# Editing a minibinder against a Nostoc pentapeptide repeat protein

## The target and its site

The target was a pentapeptide repeat-containing protein from Nostoc, possibly a single domain of it. The binder had 64 residues and met it with two helices.

Target sequence: MTPRVLKQTEINLLWQNLDSAKGKEYSLARIQALEKLVKAGESLASRDFRNTDLSSAKLRGADLRGADLSGAKLRNTDLRNTDLSSAKLSGADLSGADLSGADLRYAKNPTPEQVKSANSWKEAEYDEDFRTKLGLPPELAK

Starting binder: LSGLPPEEREVVSRAIRRHTAAFAKLKRKLGRRFPGDLELKEELIEIQESLNAIDDELDEIMAQ

Folding the sequences together gives this model.
Amino acid sequence: MTPRVLKQTEINLLWQNLDSAKGKEYSLARIQALEKLVKAGESLASRDFRNTDLSSAKLRGADLRGADLSGAKLRNTDLRNTDLSSAKLSGADLSGADLSGADLRYAKNPTPEQVKSANSWKEAEYDEDFRTKLGLPPELAK
Amino acid sequence: LSGLPPEEREVVSRAIRRHTAAFAKLKRKLGRRFPGDLELKEELIEIQESLNAIDDELDEIMAQ
């Protein structure tokens, strides 16, 4: 078994482990299953993580397009290079998360305070309207 | 890199990280278009891990 690409049966088991960890409180089992799915290149697009504690998860490069992260705890989460486009972020706690290279264009209901609580928030992508609210210069000269 | 002025180190660091971020977007796009191509998926993951490792080494250098 290669550590980088998992067999379909292993992927299915990880999804089952993720689904079986139904509590919203911190769960190491949930975090580990999620991290393995992301490392295996599985998409988390449109998934429901409302009010879920995902603190400290290593989600670098994850596909979270359109995911519902409303009320999620994402403290100290590695979100580098993630696709958070169209994700729902109302009430999510991004304190200490790493947003370097993250794509937050079209994200739903982010606030400047929420985003600025994260590390490297200036290095993420935002809609131009939201960049203005954040006090950032225009994205590129071209 | 540690011998460069702080401003020049930051510019180089950002440029390198932007390449890693751009590849992450390409990898996700290709994964969506060819979900059953496991050889492609493995190659993309391997490249992404290599680029991530380079970014991590750069972070260590910048922290000195």

The site lay mostly on loops and was rich in charge, including target R4, E42, R60, D63, R80, D83, R105 and E125. All structures and binding outcomes here came from computational prediction, not measurement. Each step edited the running best and was compared with it. Edited positions always belong to the binder.

## The charged margins of the interface

Step 1 combined K25Q and R32Q on helix 1. K25 had formed a salt bridge with target E125, and R32 with target D63, each also lying near a target arginine. With both edits made, predicted binding was severely compromised. No reliable pose emerged, perhaps because neutral glutamines could not replace the attraction to those acids.

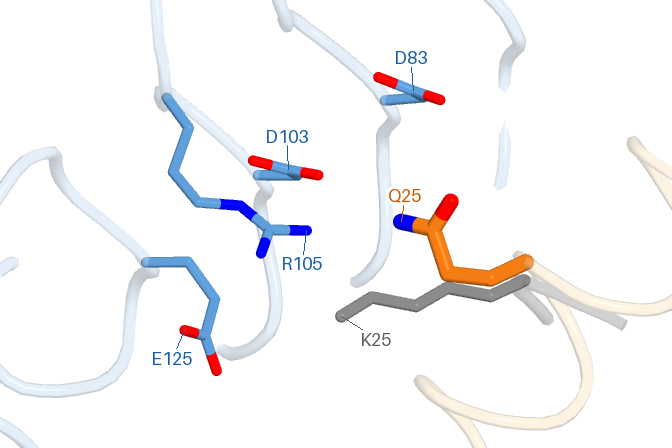
K25Q beside target D83, D103, R105 and E125, with the old side chain gray, the new one orange and target residues blue. Each close-up shows one of several predicted models, with close polar atoms joined by dashes; the description keeps to bonds found in a majority of the models.

Step 2 made I16V, K25R, E46S and N52D. K25 had paired with target E125 and N52 had rested against target R60, while I16 and E46 had no lasting contact. Modelled with the target, the variant seemed a weaker binder. R25 kept the pairing, and D52 added a salt bridge and a backbone hydrogen bond to target R60, so the contacts did not explain the decline.

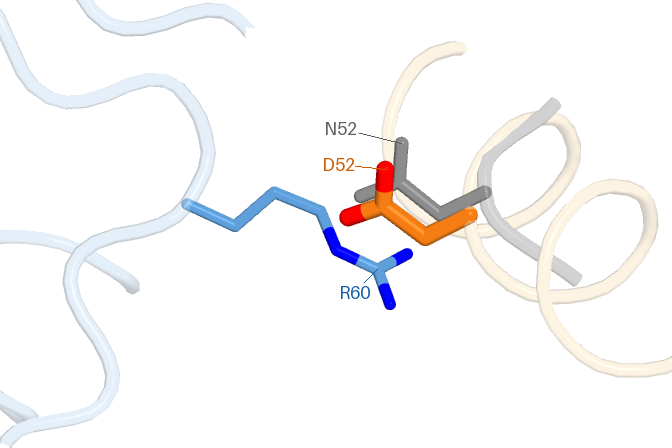
N52D beside target R60.

Step 3 made K41R, E46T and E49Y on helix 2. K41 had engaged target A40, G41 and E42, E49 had paired with target R4, and E46 had been free. With these edits included, the binder was expected to fall far short of the running best. It found no dependable pose. Losing the charge opposite target R4 was a plausible cause, though not an isolated one.

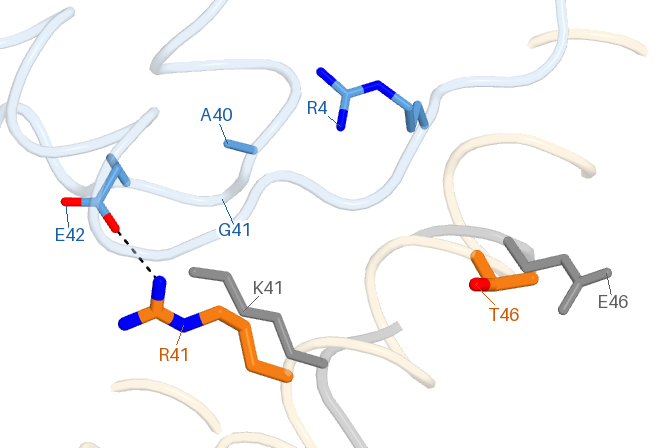
K41R and E46T with target R4, A40, G41 and E42.

## The loops around target D63 and N81

Step 4 combined R28I and D55E. R28 had hydrogen-bonded to the backbone of target G61 and N81 and lain against target D63 and D83, while D55 had paired with target R60. The edits were predicted to improve binding, and both were carried forward. I28 packed against target D63, E55 kept the salt bridge, and binder A24 settled against target N81. A compact hydrophobic side chain may have fitted these loops better, or the longer acid may have reached its partner more easily.

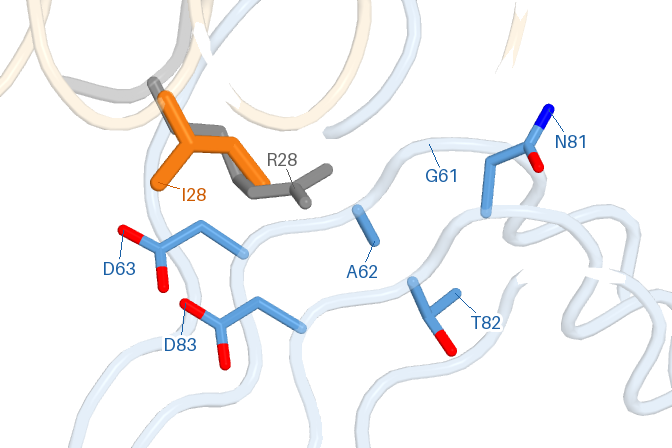
R28I with target G61, D63, N81 and D83.

Step 5 made I28V, R32F, E46I and D59E. I28 had packed on target D63, R32 had paired with that same acid, E46 had grazed target T2 and P3, and D59 had paired with target R80. The modelled variant appeared a much weaker binder. V28 and E59 kept their partners and I46 met target P3, but F32 made no lasting contact. The lost salt bridge was a likely contributor, consistent with step 1.

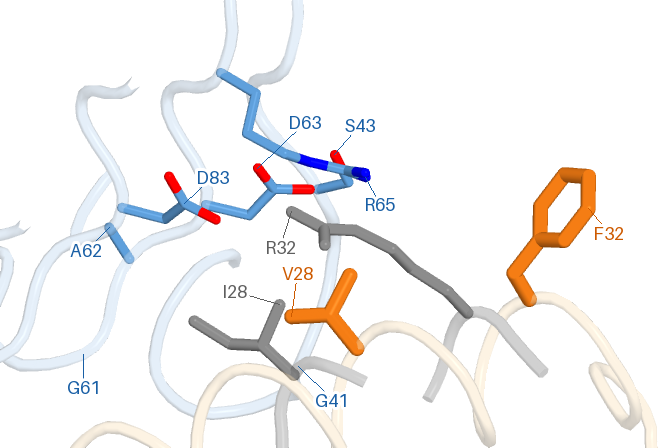
I28V and R32F near target G61, D63, R65 and D83.

Step 6 made R14Y, R17V and A24L. R14 had no stable partner, R17 had brushed target S100, and A24 had packed against target N81. The binder carrying these edits was predicted to underperform the running best by a wide margin. No convincing pose formed. Leucine may have been too bulky where alanine already reached the target.

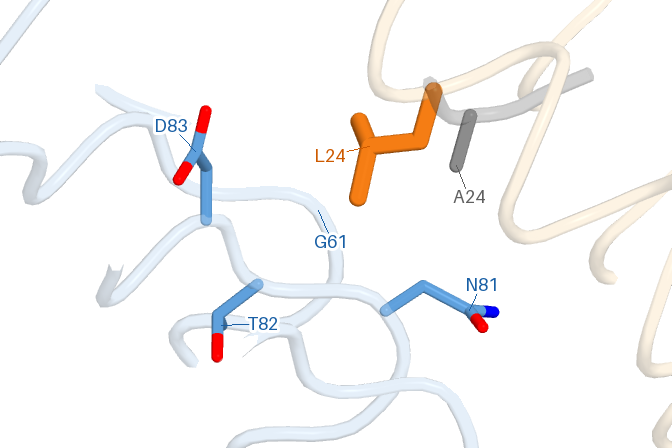
A24L with target G61, N81, T82 and D83.

Step 7 made R14F, A24S and I45V. R14 had been free, A24 had met target N81, and I45 had packed against target A40. Predicted binding suffered. S24 hydrogen-bonded to the backbone of target N81 and F14 stayed free, but V45 only skimmed target K39, A40 and G41, and binder D59 lost target R80. Valine was possibly too short to maintain the packing.

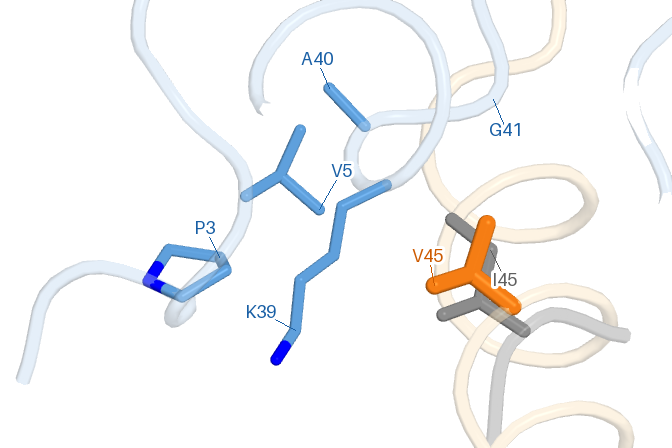
I45V with target K39, A40 and G41.

Step 8 made K27Q, E42D and E55I. K27 had grazed target G41 and G61, binder E42 had lain against target P3 and R4, and E55 had paired with target R60. In the model, this variant seemed to bind less well. Q27 lost contact, while D42 added a hydrogen bond to the backbone of target R4. I55 still touched target R60 but offered it no opposite charge, which may have outweighed that gain.

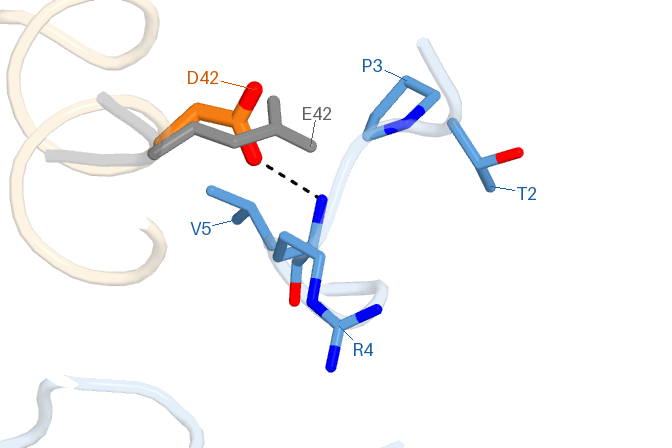
E42D with target T2, P3, R4 and V5.

## Target R60 and the flanking contacts

Step 9 made H19R, T20V and N52Q. H19 had been free, T20 had grazed target N81, and N52 had packed against and hydrogen-bonded to target R60. With these edits, the binder was expected to outbind the running best, and it became the new one. Q52 now bonded to the backbone of target R60, and binder E55 gained a hydrogen bond to target N81, while R19 and V20 changed little in contact. Glutamine's extra reach may have helped seat helix 2.

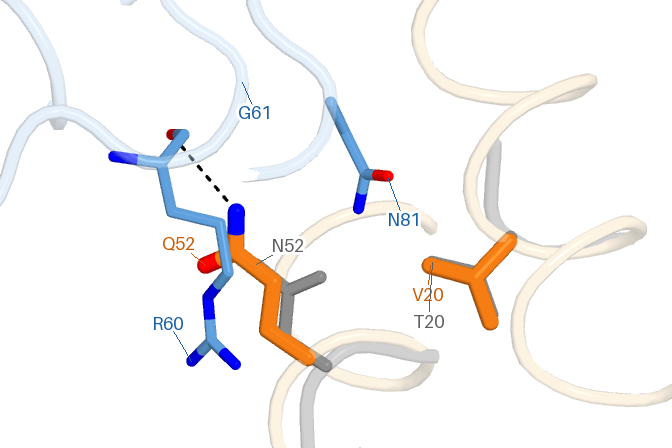
N52Q and T20V with target R60, G61 and N81.

Step 10 reversed two charges with E42K and E55K. Binder E42 had lightly touched target T2, R4 and V5, and E55 had engaged target R60 and N81. Binding was predicted to be badly compromised. The binder had no reliable pose, probably because the lysines faced target arginines and were repelled.

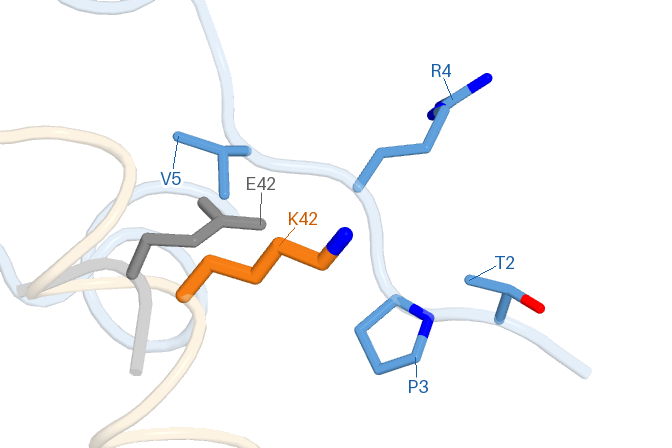
E42K with target T2, P3, R4 and V5.

Step 11 combined V20T and L38I. V20 had only brushed target N81, and L38 target V5. The modelled variant was seemingly a far weaker binder. T20 still brushed its partner and I38 packed against target V5, while binder E55 lost its hydrogen bond to target N81 and binder D56 regained target R80. These modest shifts did not account for so large a drop.

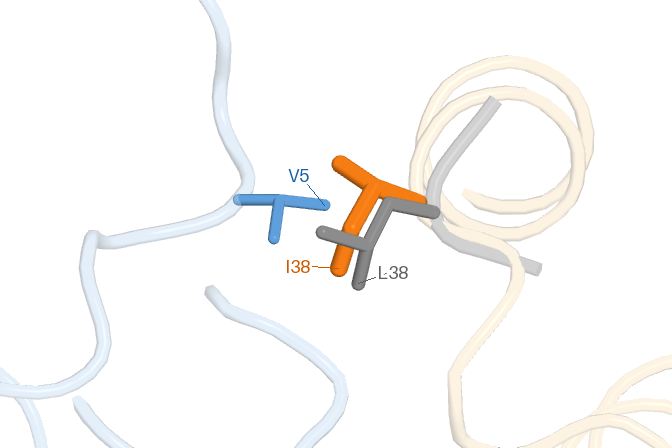
L38I beside target V5.

Step 12 made A24D, I28V, E46D and Q52F. The old residues had touched target N81, D63, R4 and R60, respectively. This binder was expected to trail far behind the running best. No trustworthy pose resulted. Phenylalanine could not supply glutamine's side-chain hydrogen bond, and D24 brought negative charge towards target D83, so either might have contributed.

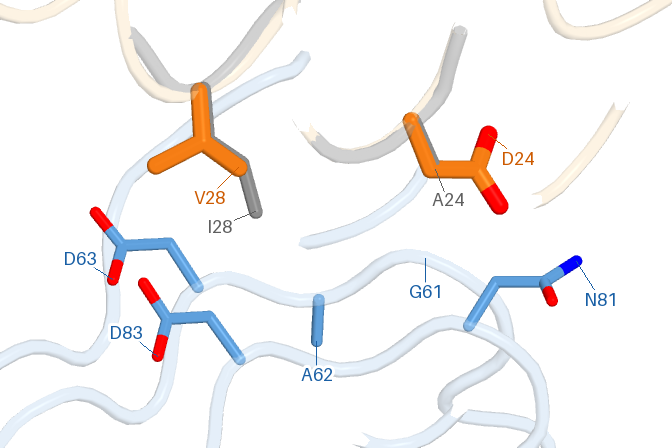
I28V and A24D near target G61, D63, N81 and D83, with the variant laid onto the earlier design's pose.

Step 13 made A24S, G31N and M62D. A24 had grazed target N81, while G31 and M62 had no lasting contact. Predicted binding was essentially untouched, and the running best stayed. S24 packed against target N81, N31 brushed target G41, D62 remained free, and binder E46 lost target R4. Small gains and losses may have cancelled.

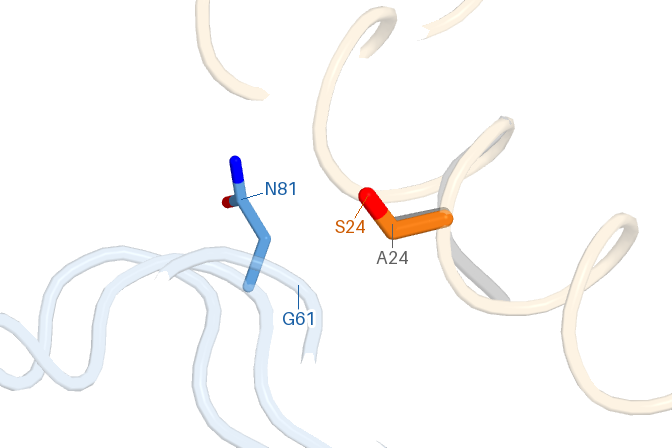
A24S with target G61 and N81.

## Both helices across the site

Step 14 made K25R, E49G, Q52N and D56G. K25 had paired with target E125 and E49 with target R4, while Q52 and D56 had both engaged target R60. Modelled in the complex, the variant looked much weaker. R25 added a hydrogen bond to the backbone of target G101 and N52 still bonded to target R60, but neither glycine made contact. The glycines removed salt bridges and probably also loosened helix 2.

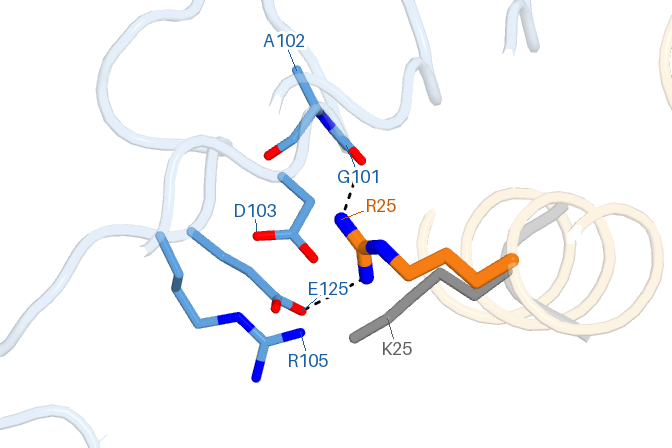
K25R with target G101, D103, R105 and E125.

Step 15 combined K41G and E46A. K41 had packed on target G41 and paired with target E42, and binder E46 had lain against target R4. With both included, the binder was predicted to bind far less well than the running best. Neither new residue held the target, and binder I45 and E49 also lost target R4. This suggested that the start of helix 2 had lost its anchorage.

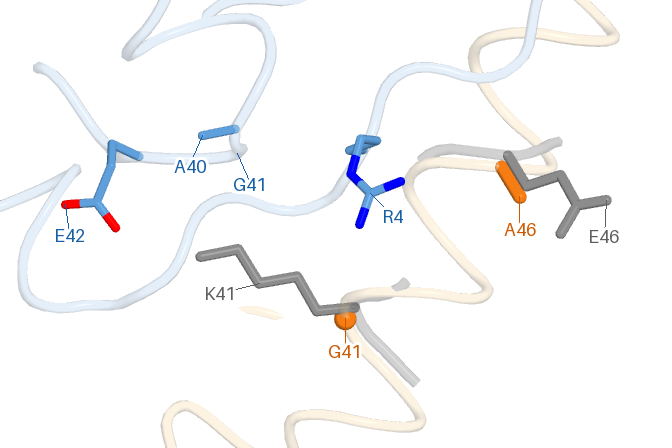
K41G and E46A with target R4, A40, G41 and E42.

Step 16 made A21Y, Q52S and E55Q. A21 had skimmed target N81 and G101, Q52 had bonded to target R60, and E55 had engaged target R60 and N81. Predicted binding deteriorated sharply. No dependable pose remained. Tyrosine may have crowded the loops, while the shorter serine and neutral glutamine probably offered the arginine less.

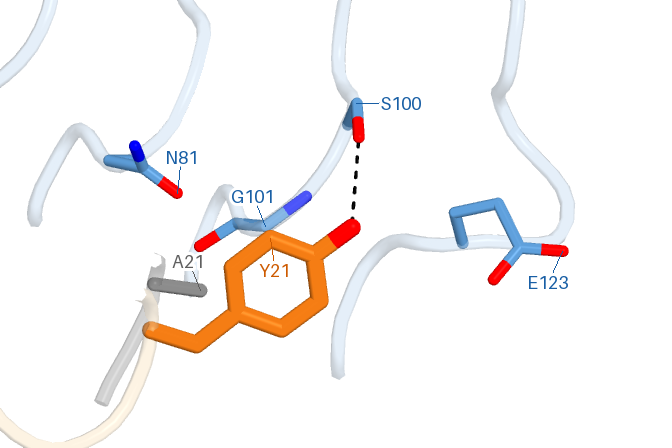
A21Y with target N81, S100, G101 and E123.

Step 17 made R17H, E42L, E55N and D59N. R17 had sat near the like charge of target R80, and binder E42 had grazed the target's N-terminal segment. E55 and D59 had paired with target R60 and R80, respectively. The variant seemed a far weaker binder in the model. It had no settled pose, plausibly because acids facing the target's arginines had been neutralized.

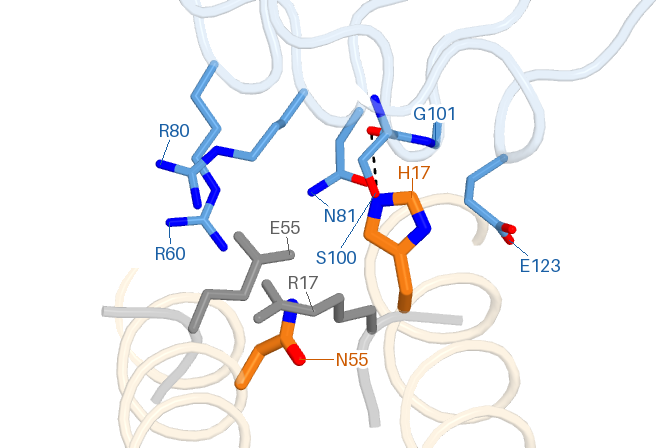
R17H and E55N with target R60, R80, N81 and E123.

Step 18 combined I28V and D59S. I28 had packed against target D63, and D59 had paired with target R80. The edited binder was expected to underperform the running best greatly. V28 kept its contact but S59 made none, and new salt bridges from binder R17 and R18 to target E123 and E139 did not compensate. The lost pairing was a likely cause, although V28 had appeared only in much weaker predicted binders and could have shared the blame.

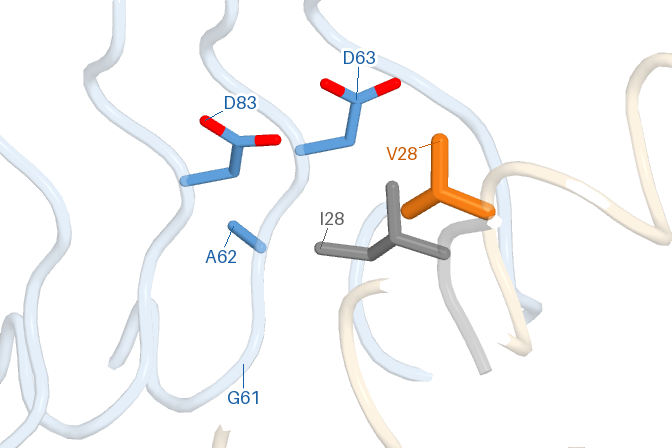
I28V with target G61, A62, D63 and D83.

Step 19 made A24S, K27A, G31N and L38V. A24, K27 and L38 had lightly touched target N81, G41 and V5, respectively, and G31 had been free. Binding was predicted to improve, and all four edits were kept. S24 packed against target N81 and N31 hydrogen-bonded to the backbone of target G41, while A27 lost contact and V38 still grazed target V5. Binder R18, K25 and I28 gained contacts with target E123, G101 and G61, respectively. Because A24S and G31N had brought no gain alongside M62D in step 13, trimming positions 27 or 38 may have let helix 1 settle closer.

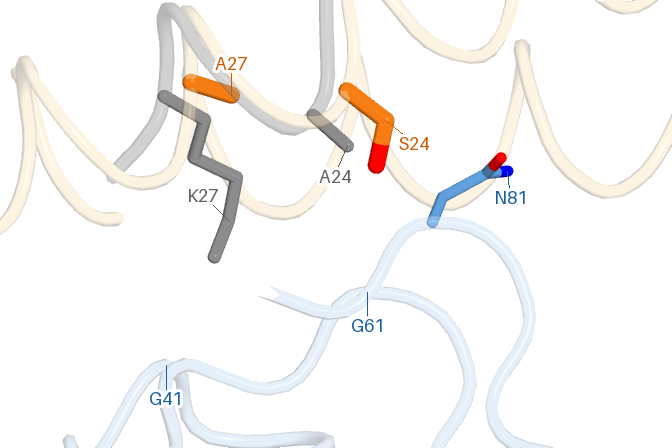
A24S and K27A with target G41, G61 and N81.

## What the target wants from a binder

The design from step 19 was the best overall, with a confidently modelled interface and far better predicted binding than the start. It carried H19R, T20V, A24S, K27A, R28I, G31N, L38V, N52Q and D55E.

Final binder: LSGLPPEEREVVSRAIRRRVAAFSKLAIKLNRRFPGDVELKEELIEIQESLQAIEDELDEIMAQ

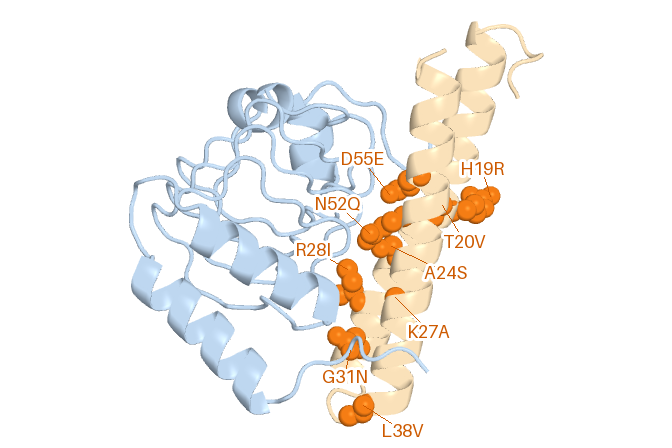
The final complex, with the target pale blue, the binder pale orange and side chains differing from the start as orange spheres.

Edits always came in groups, so preferences at single positions remained inferences. On helix 2, the predictions favored acids facing the target's arginines: binder E46 and E49 at R4, E55 and D56 at R60, and D59 at R80. They also favored binder Q52 for hydrogen bonding to the backbone of target R60, I45 for packing against target A40, and K41 opposite target E42.

On helix 1, they favored positive charges, with binder K25 facing target E125 and R32 facing target D63 and D83. Between these, the preferred design placed isoleucine at 28 against the target's loops, with a small residue at 24 beside target N81 and asparagine at 31 bonding to target G41.

The predictions weighed against neutralizing or reversing the paired charges, placing glycine in helix 2, adding bulk at binder positions 21 or 24, and shortening I28 or I45 to valine. Extra contacts alone did not ensure better predicted binding, and the favored designs kept complementary charges along both helices.